Nanobody design against an AlpA family phage regulatory protein

The target is an AlpA family phage regulatory protein from Burkholderiales.

Target sequence: MSVVKNKGLRPAQAAEKLGIGLSTLWARAKHEADFPRPVKLGSRTTVFLESELDAWLSKRAAQSRGTVTA

Starting nanobody, numbered sequentially along the chain: QVQLVESGGGLVQPGGSLRLSCAASGFTFSDYSMTWVRQAPGKGPEWIADIRGTRIEYRDDSTKGRFTISRDNAKNTLYLQMTSLKPEDTALYYCTAASAPDDPSRDIYYYRGPGTQVTVSS

Co-folded model of the target and the binder:
Amino acid sequence: MSVVKNKGLRPAQAAEKLGIGLSTLWARAKHEADFPRPVKLGSRTTVFLESELDAWLSKRAAQSRGTVTA
Amino acid sequence: QVQLVESGGGLVQPGGSLRLSCAASGFTFSDYSMTWVRQAPGKGPEWIADIRGTRIEYRDDSTKGRFTISRDNAKNTLYLQMTSLKPEDTALYYCTAASAPDDPSRDIYYYRGPGTQVTVSS
Repeated sequence: MSVVKNKGLRPAQAAEKLGIGLSTLWARAKHEADFPRPVKLGSRTTVFLESELDAWLSKRAAQSRGTVTA
Repeated sequence: QVQLVESGGGLVQPGGSLRLSCAASGFTFSDYSMTWVRQAPGKGPEWIADIRGTRIEYRDDSTKGRFTISRDNAKNTLYLQMTSLKPEDTALYYCTAASAPDDPSRDIYYYRGPGTQVTVSS
């Protein structure tokens, strides 16, 4: 396995992608073990990786659909 | 194709030293911000230091006192010299490359290597 290519989303972009507020984004990053870890690109630049956010969304969508019983 | 390949990890006693290398290819090395990150089992990734052009930043003064980041643009290689190693430094160490992290008008593209294991144990 060589290298993971990914687009880095700034916190506001990540929150917008998920449809949540910035405070909720950071609360999930701090408290949820399965939530994507922010990546620090220096003292002033932090991003969330788009592929990790997409994977997290897909997992939650699958879990939501998997709990529906007809 | 972008490649980042770390080396130089291993088992070392407390107080020891290691020099990690990250060989890069597939992009213009001098144009990218290069970073060392570590991750211990069951913990989140921990940013250690980065180098952007001529600017170097460390996580904190303690890290700066023991770890030195450098790059050799002629060899497309990033380095991390670690000294006075402690059991708490045990982790997978990997390098990352990020395009234009300081330019808010441009998208950031991020690459991460597979890492090299550092184990500090008596």

All structures and binding outcomes here are computed predictions, not measurements.

Trial 1. S105T changes a CDR3 serine that has no lasting contact with the target. By the model, binding is about as likely as before, and the starting design remains the current lead. Threonine makes no lasting contact either, which probably explains why its extra methyl matters so little.

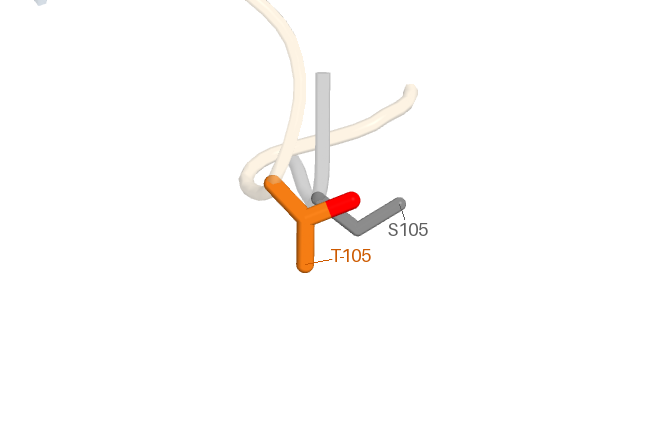
S105T, with the old side chain gray and the new one orange; target residues, blue in other close-ups, are too distant to draw. Dashes in these pictures mark polar contacts in a single prediction; the text goes by what most predictions agree on, which may be fewer bonds.

Trial 2. T35Q lengthens a CDR1 residue that does not engage the target. The model finds this variant more likely to bind, and it becomes the current lead. Gln35 rests against target Leu41, and binder Asp50 now meets target Gly42. The longer side chain seems to span a gap that threonine cannot.

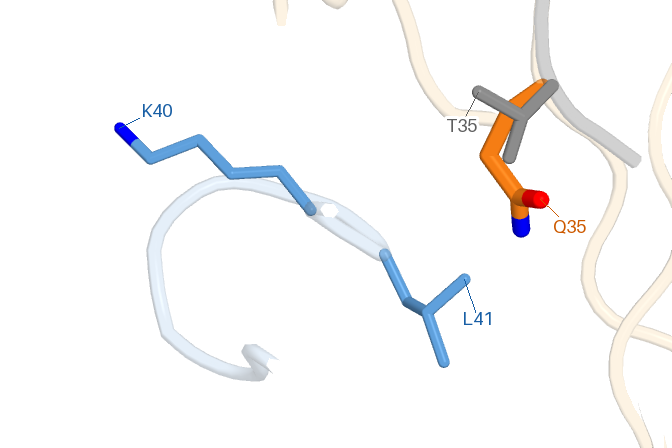
T35Q beside target Lys40 and Leu41.

Trial 3. Q35I+P101W+Y109L replaces that glutamine, a proline whose backbone hydrogen-bonds to target Arg10, and a tyrosine lying against target Lys5 and Lys7. Binding is predicted to be less likely, so the mutations are dropped. Ile35 still touches target Leu41, Trp101 meets target Leu41 and Thr45, and Leu109 only grazes target Asn6. The new packing may not repay the contacts given up.

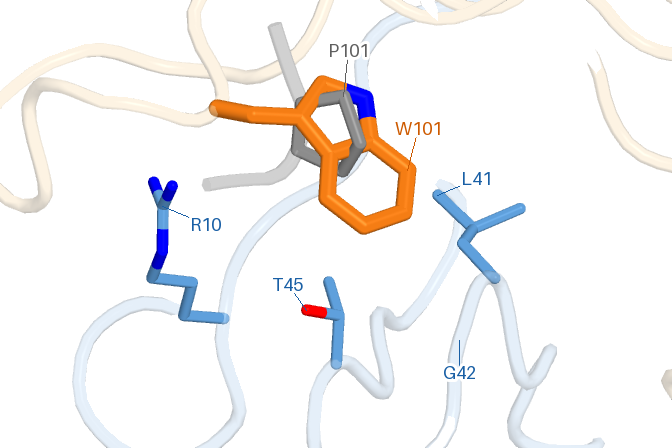
P101W with target Arg10, Leu41, Gly42 and Thr45.

Trial 4. In E57Q+I108Q+Y110M, the original Glu57 hydrogen-bonds to target Ser43. Binder Ile108 and Tyr110 pair backbones with target Gly8 and Asn6, and together cover target Arg10, Val39, Leu41 and Leu49. This variant is far less likely to bind, by the model, and is discarded. No reliable complex emerges, plausibly because that largely hydrophobic patch loses its partners.

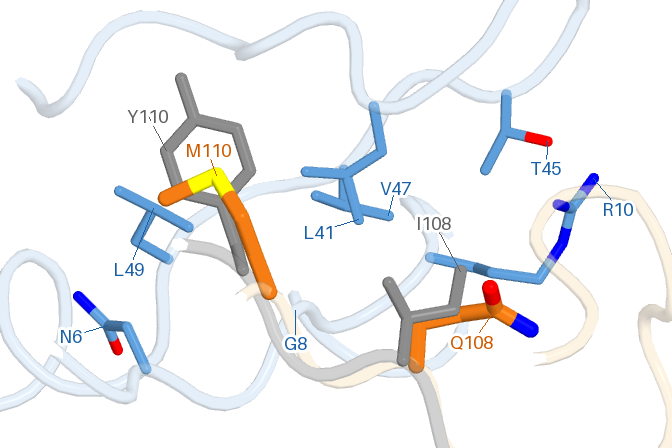
Y110M and I108Q near target Asn6, Gly8, Arg10, Leu41 and Leu49.

Trial 5. E57D+S105T+D107P shortens the glutamate at target Ser43, changes the unengaged Ser105, and replaces an aspartate salt-bridged to target Lys7. The predicted likelihood of binding rises, and all three enter the current lead. Asp57 keeps the hydrogen bonds and also nestles against target Ser43, Thr105 stays free, and Pro107 just brushes target Lys7. The salt bridge appears dispensable in this combination.

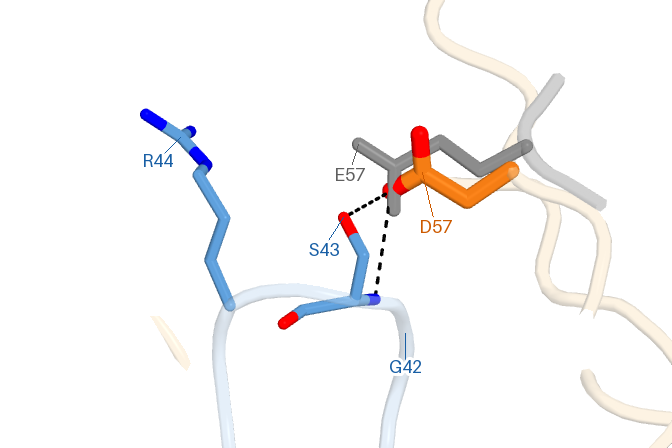
E57D beside target Gly42, Ser43 and Arg44.

Trial 6. D103N+P104Q alters two neighbors of target Arg10: Asp103 bonds to it through the backbone, and Pro104 skims it. The model makes binding far less likely, and the lead stands. Gln104 hydrogen-bonds to that arginine while Asn103 nearly lets go, and binder Arg52 and Ala98 lose contacts with target Leu41. Removing a proline and a negative charge may unsettle the loop.

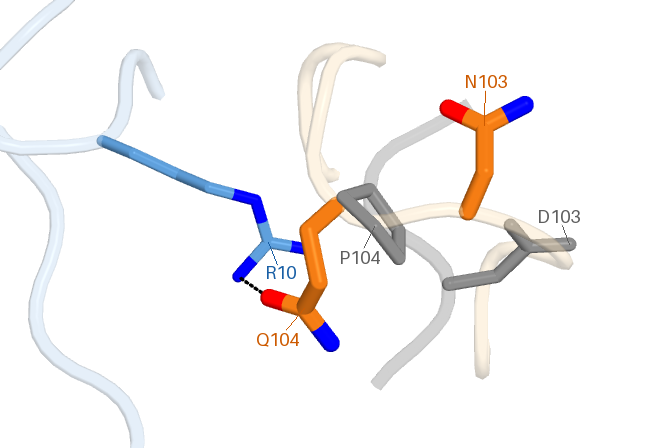
P104Q and D103N beside target Arg10.

Trial 7. D57E restores glutamate where aspartate touches and hydrogen-bonds to target Ser43. By the model, the variant is less likely to bind, so Asp57 stays. Glutamate makes the same bonds without the close packing. This single reversal suggests that the shorter acid fits better and contributed in trial 5.

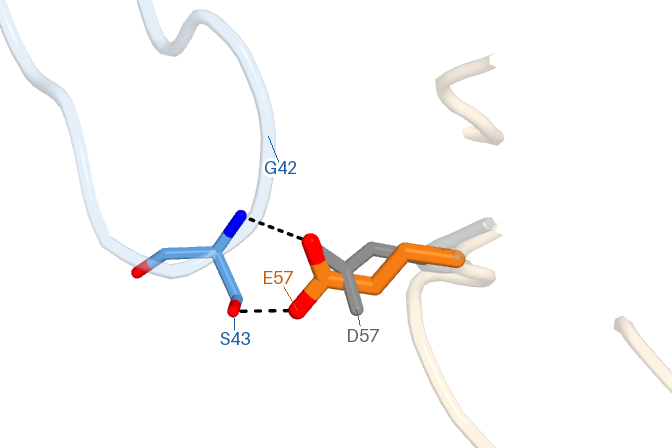
D57E next to target Gly42 and Ser43.

Trial 8. Y110F removes the hydroxyl from the ring covering target Val39, Leu41 and Leu49. Binding becomes more likely in the model, making this the current lead. Phe110 keeps those contacts and engages target Asn6 more closely, while binder Gln35 replaces Arg52 in bonding to the backbone of target Leu41. A wholly nonpolar ring probably suits this hydrophobic patch better.

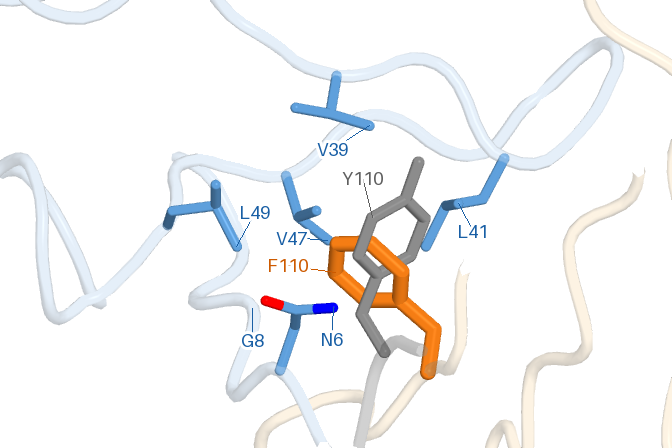
Y110F among target Asn6, Val39, Leu41 and Leu49.

Trial 9. P107A replaces a proline that now leans on target Lys7. The modelled chance of binding is essentially unchanged, and proline is retained. Alanine touches the same lysine, so the proline ring does not seem essential.

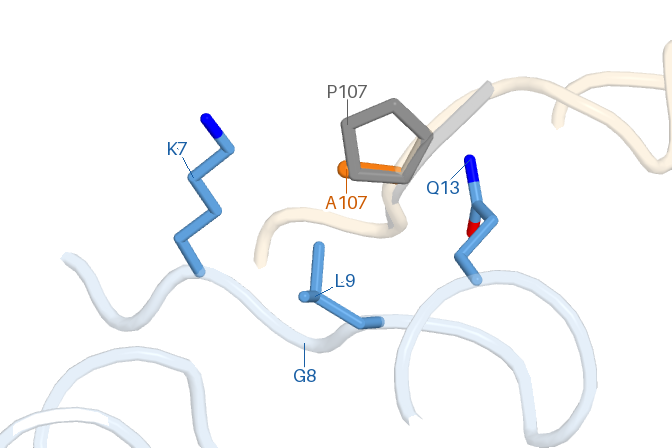
P107A near target Lys7, Gly8, Leu9 and Gln13.

Trial 10. P104Y+P107Q replaces Pro104, whose backbone now bonds to target Arg10, and Pro107, against target Lys7. Far less likely to bind by the model, the variant is set aside. It cannot be placed reliably, so contacts offer no explanation. Since position 107 tolerates alanine, added bulk or the loss of Pro104 may be responsible.

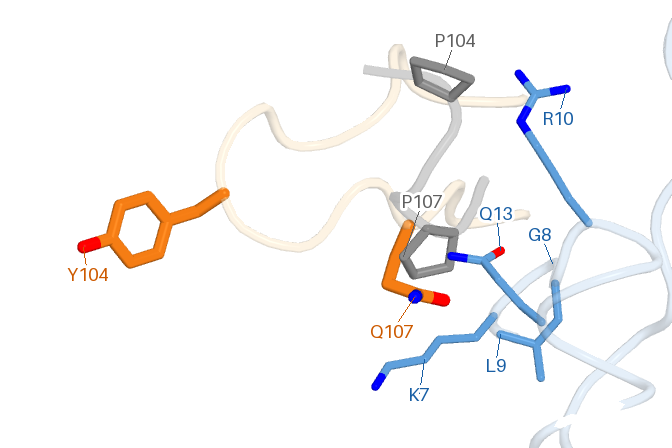
P107Q and P104Y near target Lys7, Leu9, Arg10 and Gln13.

Trial 11. F110L exchanges the ring on target Asn6, Val39, Leu41 and Leu49 for a branched chain. The predicted likelihood of binding falls sharply, and Phe110 stays. Leucine keeps the backbone pairing and touches target Leu41, Val47 and Leu49, but misses Val39. Hydrophobicity alone seems insufficient without the ring's size and shape.

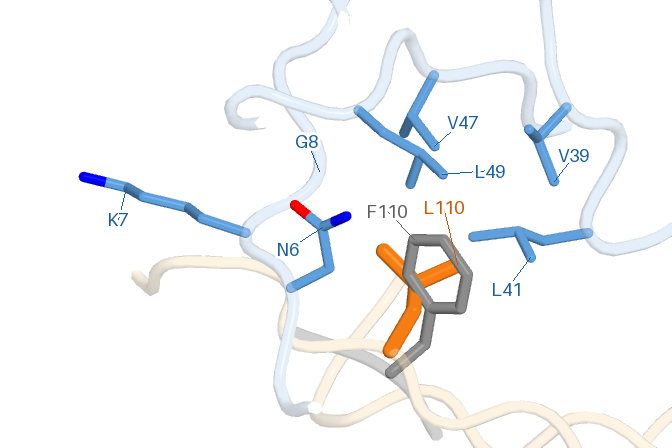
F110L among target Asn6, Val39, Leu41, Val47 and Leu49.

Trial 12. T105A+P107A+I108L changes a threonine whose backbone bonds to target Gln13, the proline on target Lys7, and an isoleucine against target Arg10, Leu41 and Val47. The model rates binding less likely, and none is kept. Both alanines preserve their predecessors' contacts, but Leu108 and binder Pro104 lose target Arg10. Altered branching at 108 is a plausible cause, though it is not tested alone.

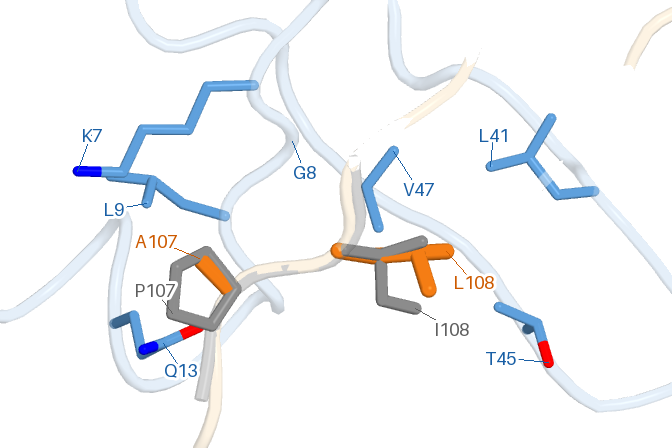
I108L and P107A near target Lys7, Gly8, Leu41 and Val47.

Trial 13. A100E+I108V changes an alanine with no lasting contact and trims the isoleucine on target Arg10, Leu41 and Val47. This design is more likely to bind, by the model, and takes over as the current lead. Glu100 forms a salt bridge with target Arg10 and a hydrogen bond with target Thr45. Val108 releases the arginine but keeps its other contacts. Charge pairing may drive the gain, although the two effects are not separated.

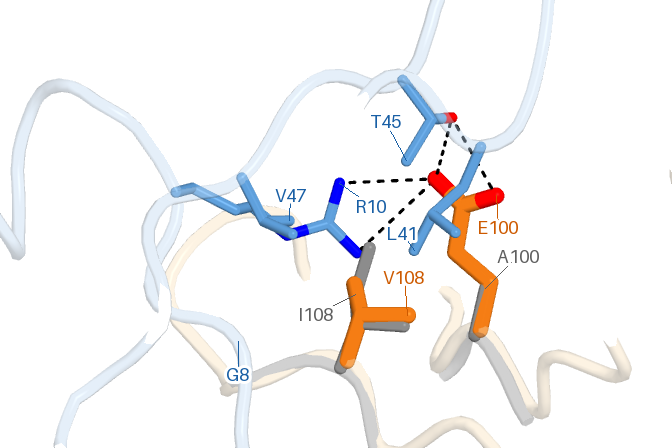
I108V and A100E with target Arg10, Leu41, Thr45 and Val47.

Trial 14. F110L, now alongside Glu100 and Val108, again removes the ring from target Asn6, Val39, Leu41 and Leu49. Binding is far less likely in the model, so the lead holds. Leucine retains the backbone pairing but packs only against target Leu49, reinforcing the inference that it underfills the site.

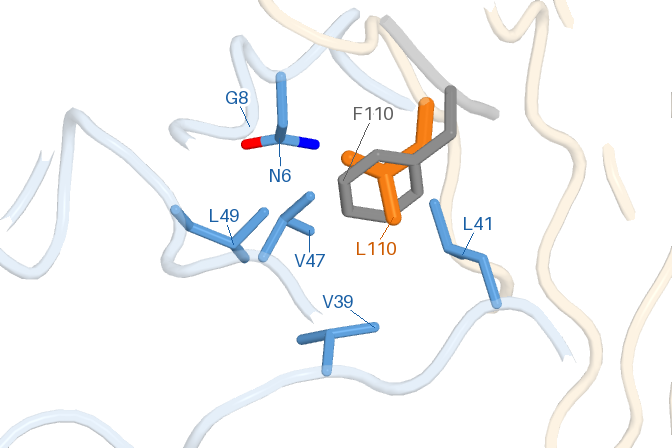
F110L with target Asn6, Val39, Leu41 and Leu49.

Trial 15. F110D puts an acid in place of the ring on target Val39, Leu41 and Leu49. The model judges the variant far less likely to bind, and it is dropped. No dependable binding arrangement appears. Aspartate probably both leaves a cavity and makes burial among nonpolar side chains costly.

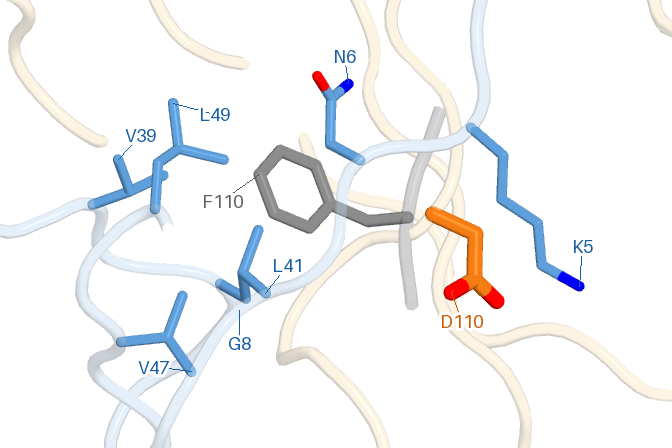
F110D laid onto the earlier design's pose, near target Val39, Leu41 and Leu49.

Trial 16. R55L+D57T+R106K replaces an arginine near the like-charged target Arg44, the aspartate on target Ser43, and an arginine whose backbone bonds to target Arg10. Predicted binding becomes far less likely, leaving the lead unchanged. Leu55 hardly reaches target Arg44, while Thr57 and Lys106 keep their partners. However, binder Glu100 loses its salt bridge and Val108 leaves target Leu41, which may outweigh any relief of repulsion.

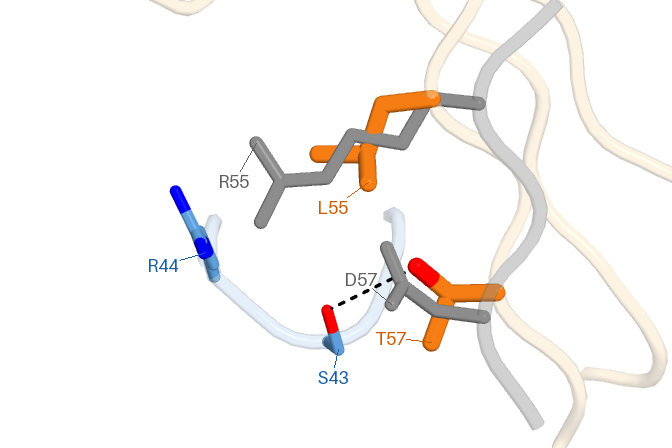
D57T and R55L beside target Ser43 and Arg44.

Trial 17. D50A+R106Y+V108D changes the aspartate on target Gly42, the arginine bonded to target Arg10, and the valine on target Leu41 and Val47. By the model, binding is far less likely, and the set is discarded. The complex is too uncertain to interpret. A charge facing the hydrophobic patch is a reasonable suspect, but the other mutations may contribute.

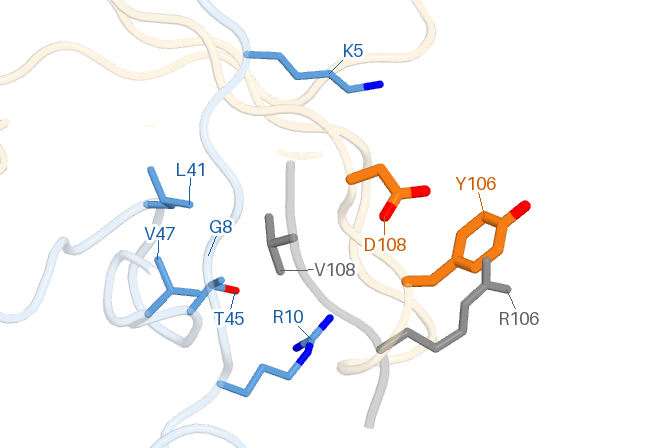
V108D and R106Y laid onto the earlier design's pose, near target Arg10, Leu41 and Val47.

Trial 18. P101N+Y111R replaces a proline whose backbone bonds to target Arg10 and a tyrosine lying along target Val3, Val4 and Lys5. The variant comes out less likely to bind in the model and is not kept. Asn101 adds a hydrogen bond to target Arg10, and Arg111 bonds to the backbone of target Val3 but leaves Val4. Binder Glu100 loses its salt bridge, so the new bonds may displace more useful contacts.

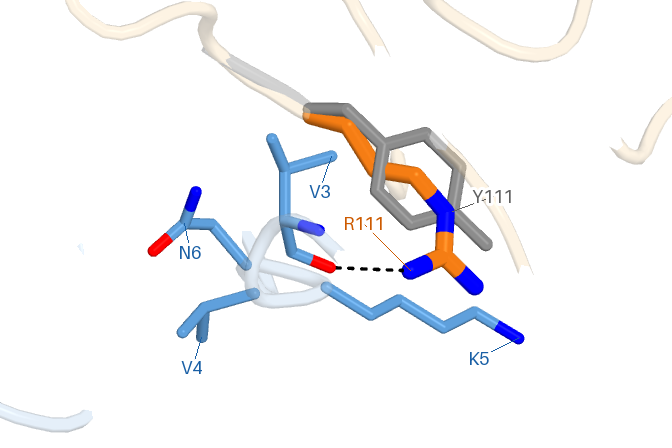
Y111R along target Val3, Val4, Lys5 and Asn6.

The best design overall comes from trial 13 and carries T35Q+E57D+A100E+S105T+D107P+I108V+Y110F. By the model, it is far more likely to bind than the start, and its interface is predicted with confidence.

Final sequence: QVQLVESGGGLVQPGGSLRLSCAASGFTFSDYSMQWVRQAPGKGPEWIADIRGTRIDYRDDSTKGRFTISRDNAKNTLYLQMTSLKPEDTALYYCTAASEPDDPTRPVYFYRGPGTQVTVSS

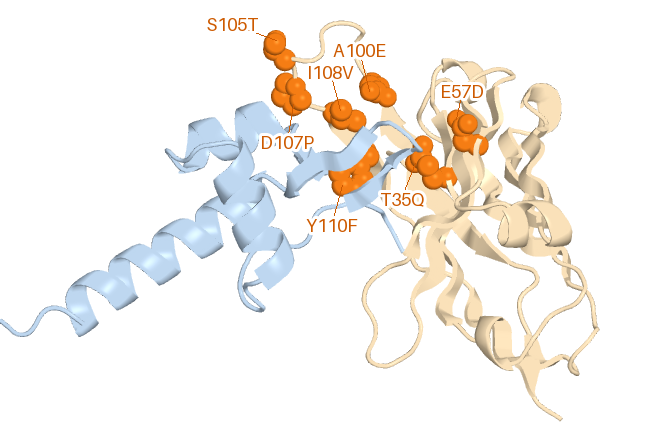
The whole final complex, with the target pale blue, the binder pale orange and side chains that differ from the start as orange spheres.

The predictions favor a CDR3 that pairs its backbone with target Asn6 and Gly8 and covers target Val39, Leu41, Val47 and Leu49. Binder position 110 does best with phenylalanine, ahead of tyrosine, while 108 appears suited to the β-branched valine or isoleucine. Around this core, the model prefers glutamine at 35 to reach target Leu41 and the short acid aspartate at 57 for target Ser43. The best design also meets target Arg10 with Glu100 and the loop backbone, and lays Tyr109 and Tyr111 along the target's N-terminal stretch.

Positions 105 and 107 tolerate the small substitutions tested alone. The predictions argue strongly against leucine or aspartate at 110. On the less direct evidence of combined mutations, they also disfavor polar residues at 108, replacing Pro101, Pro104 or those two tyrosines, and disturbing the Glu100 salt bridge.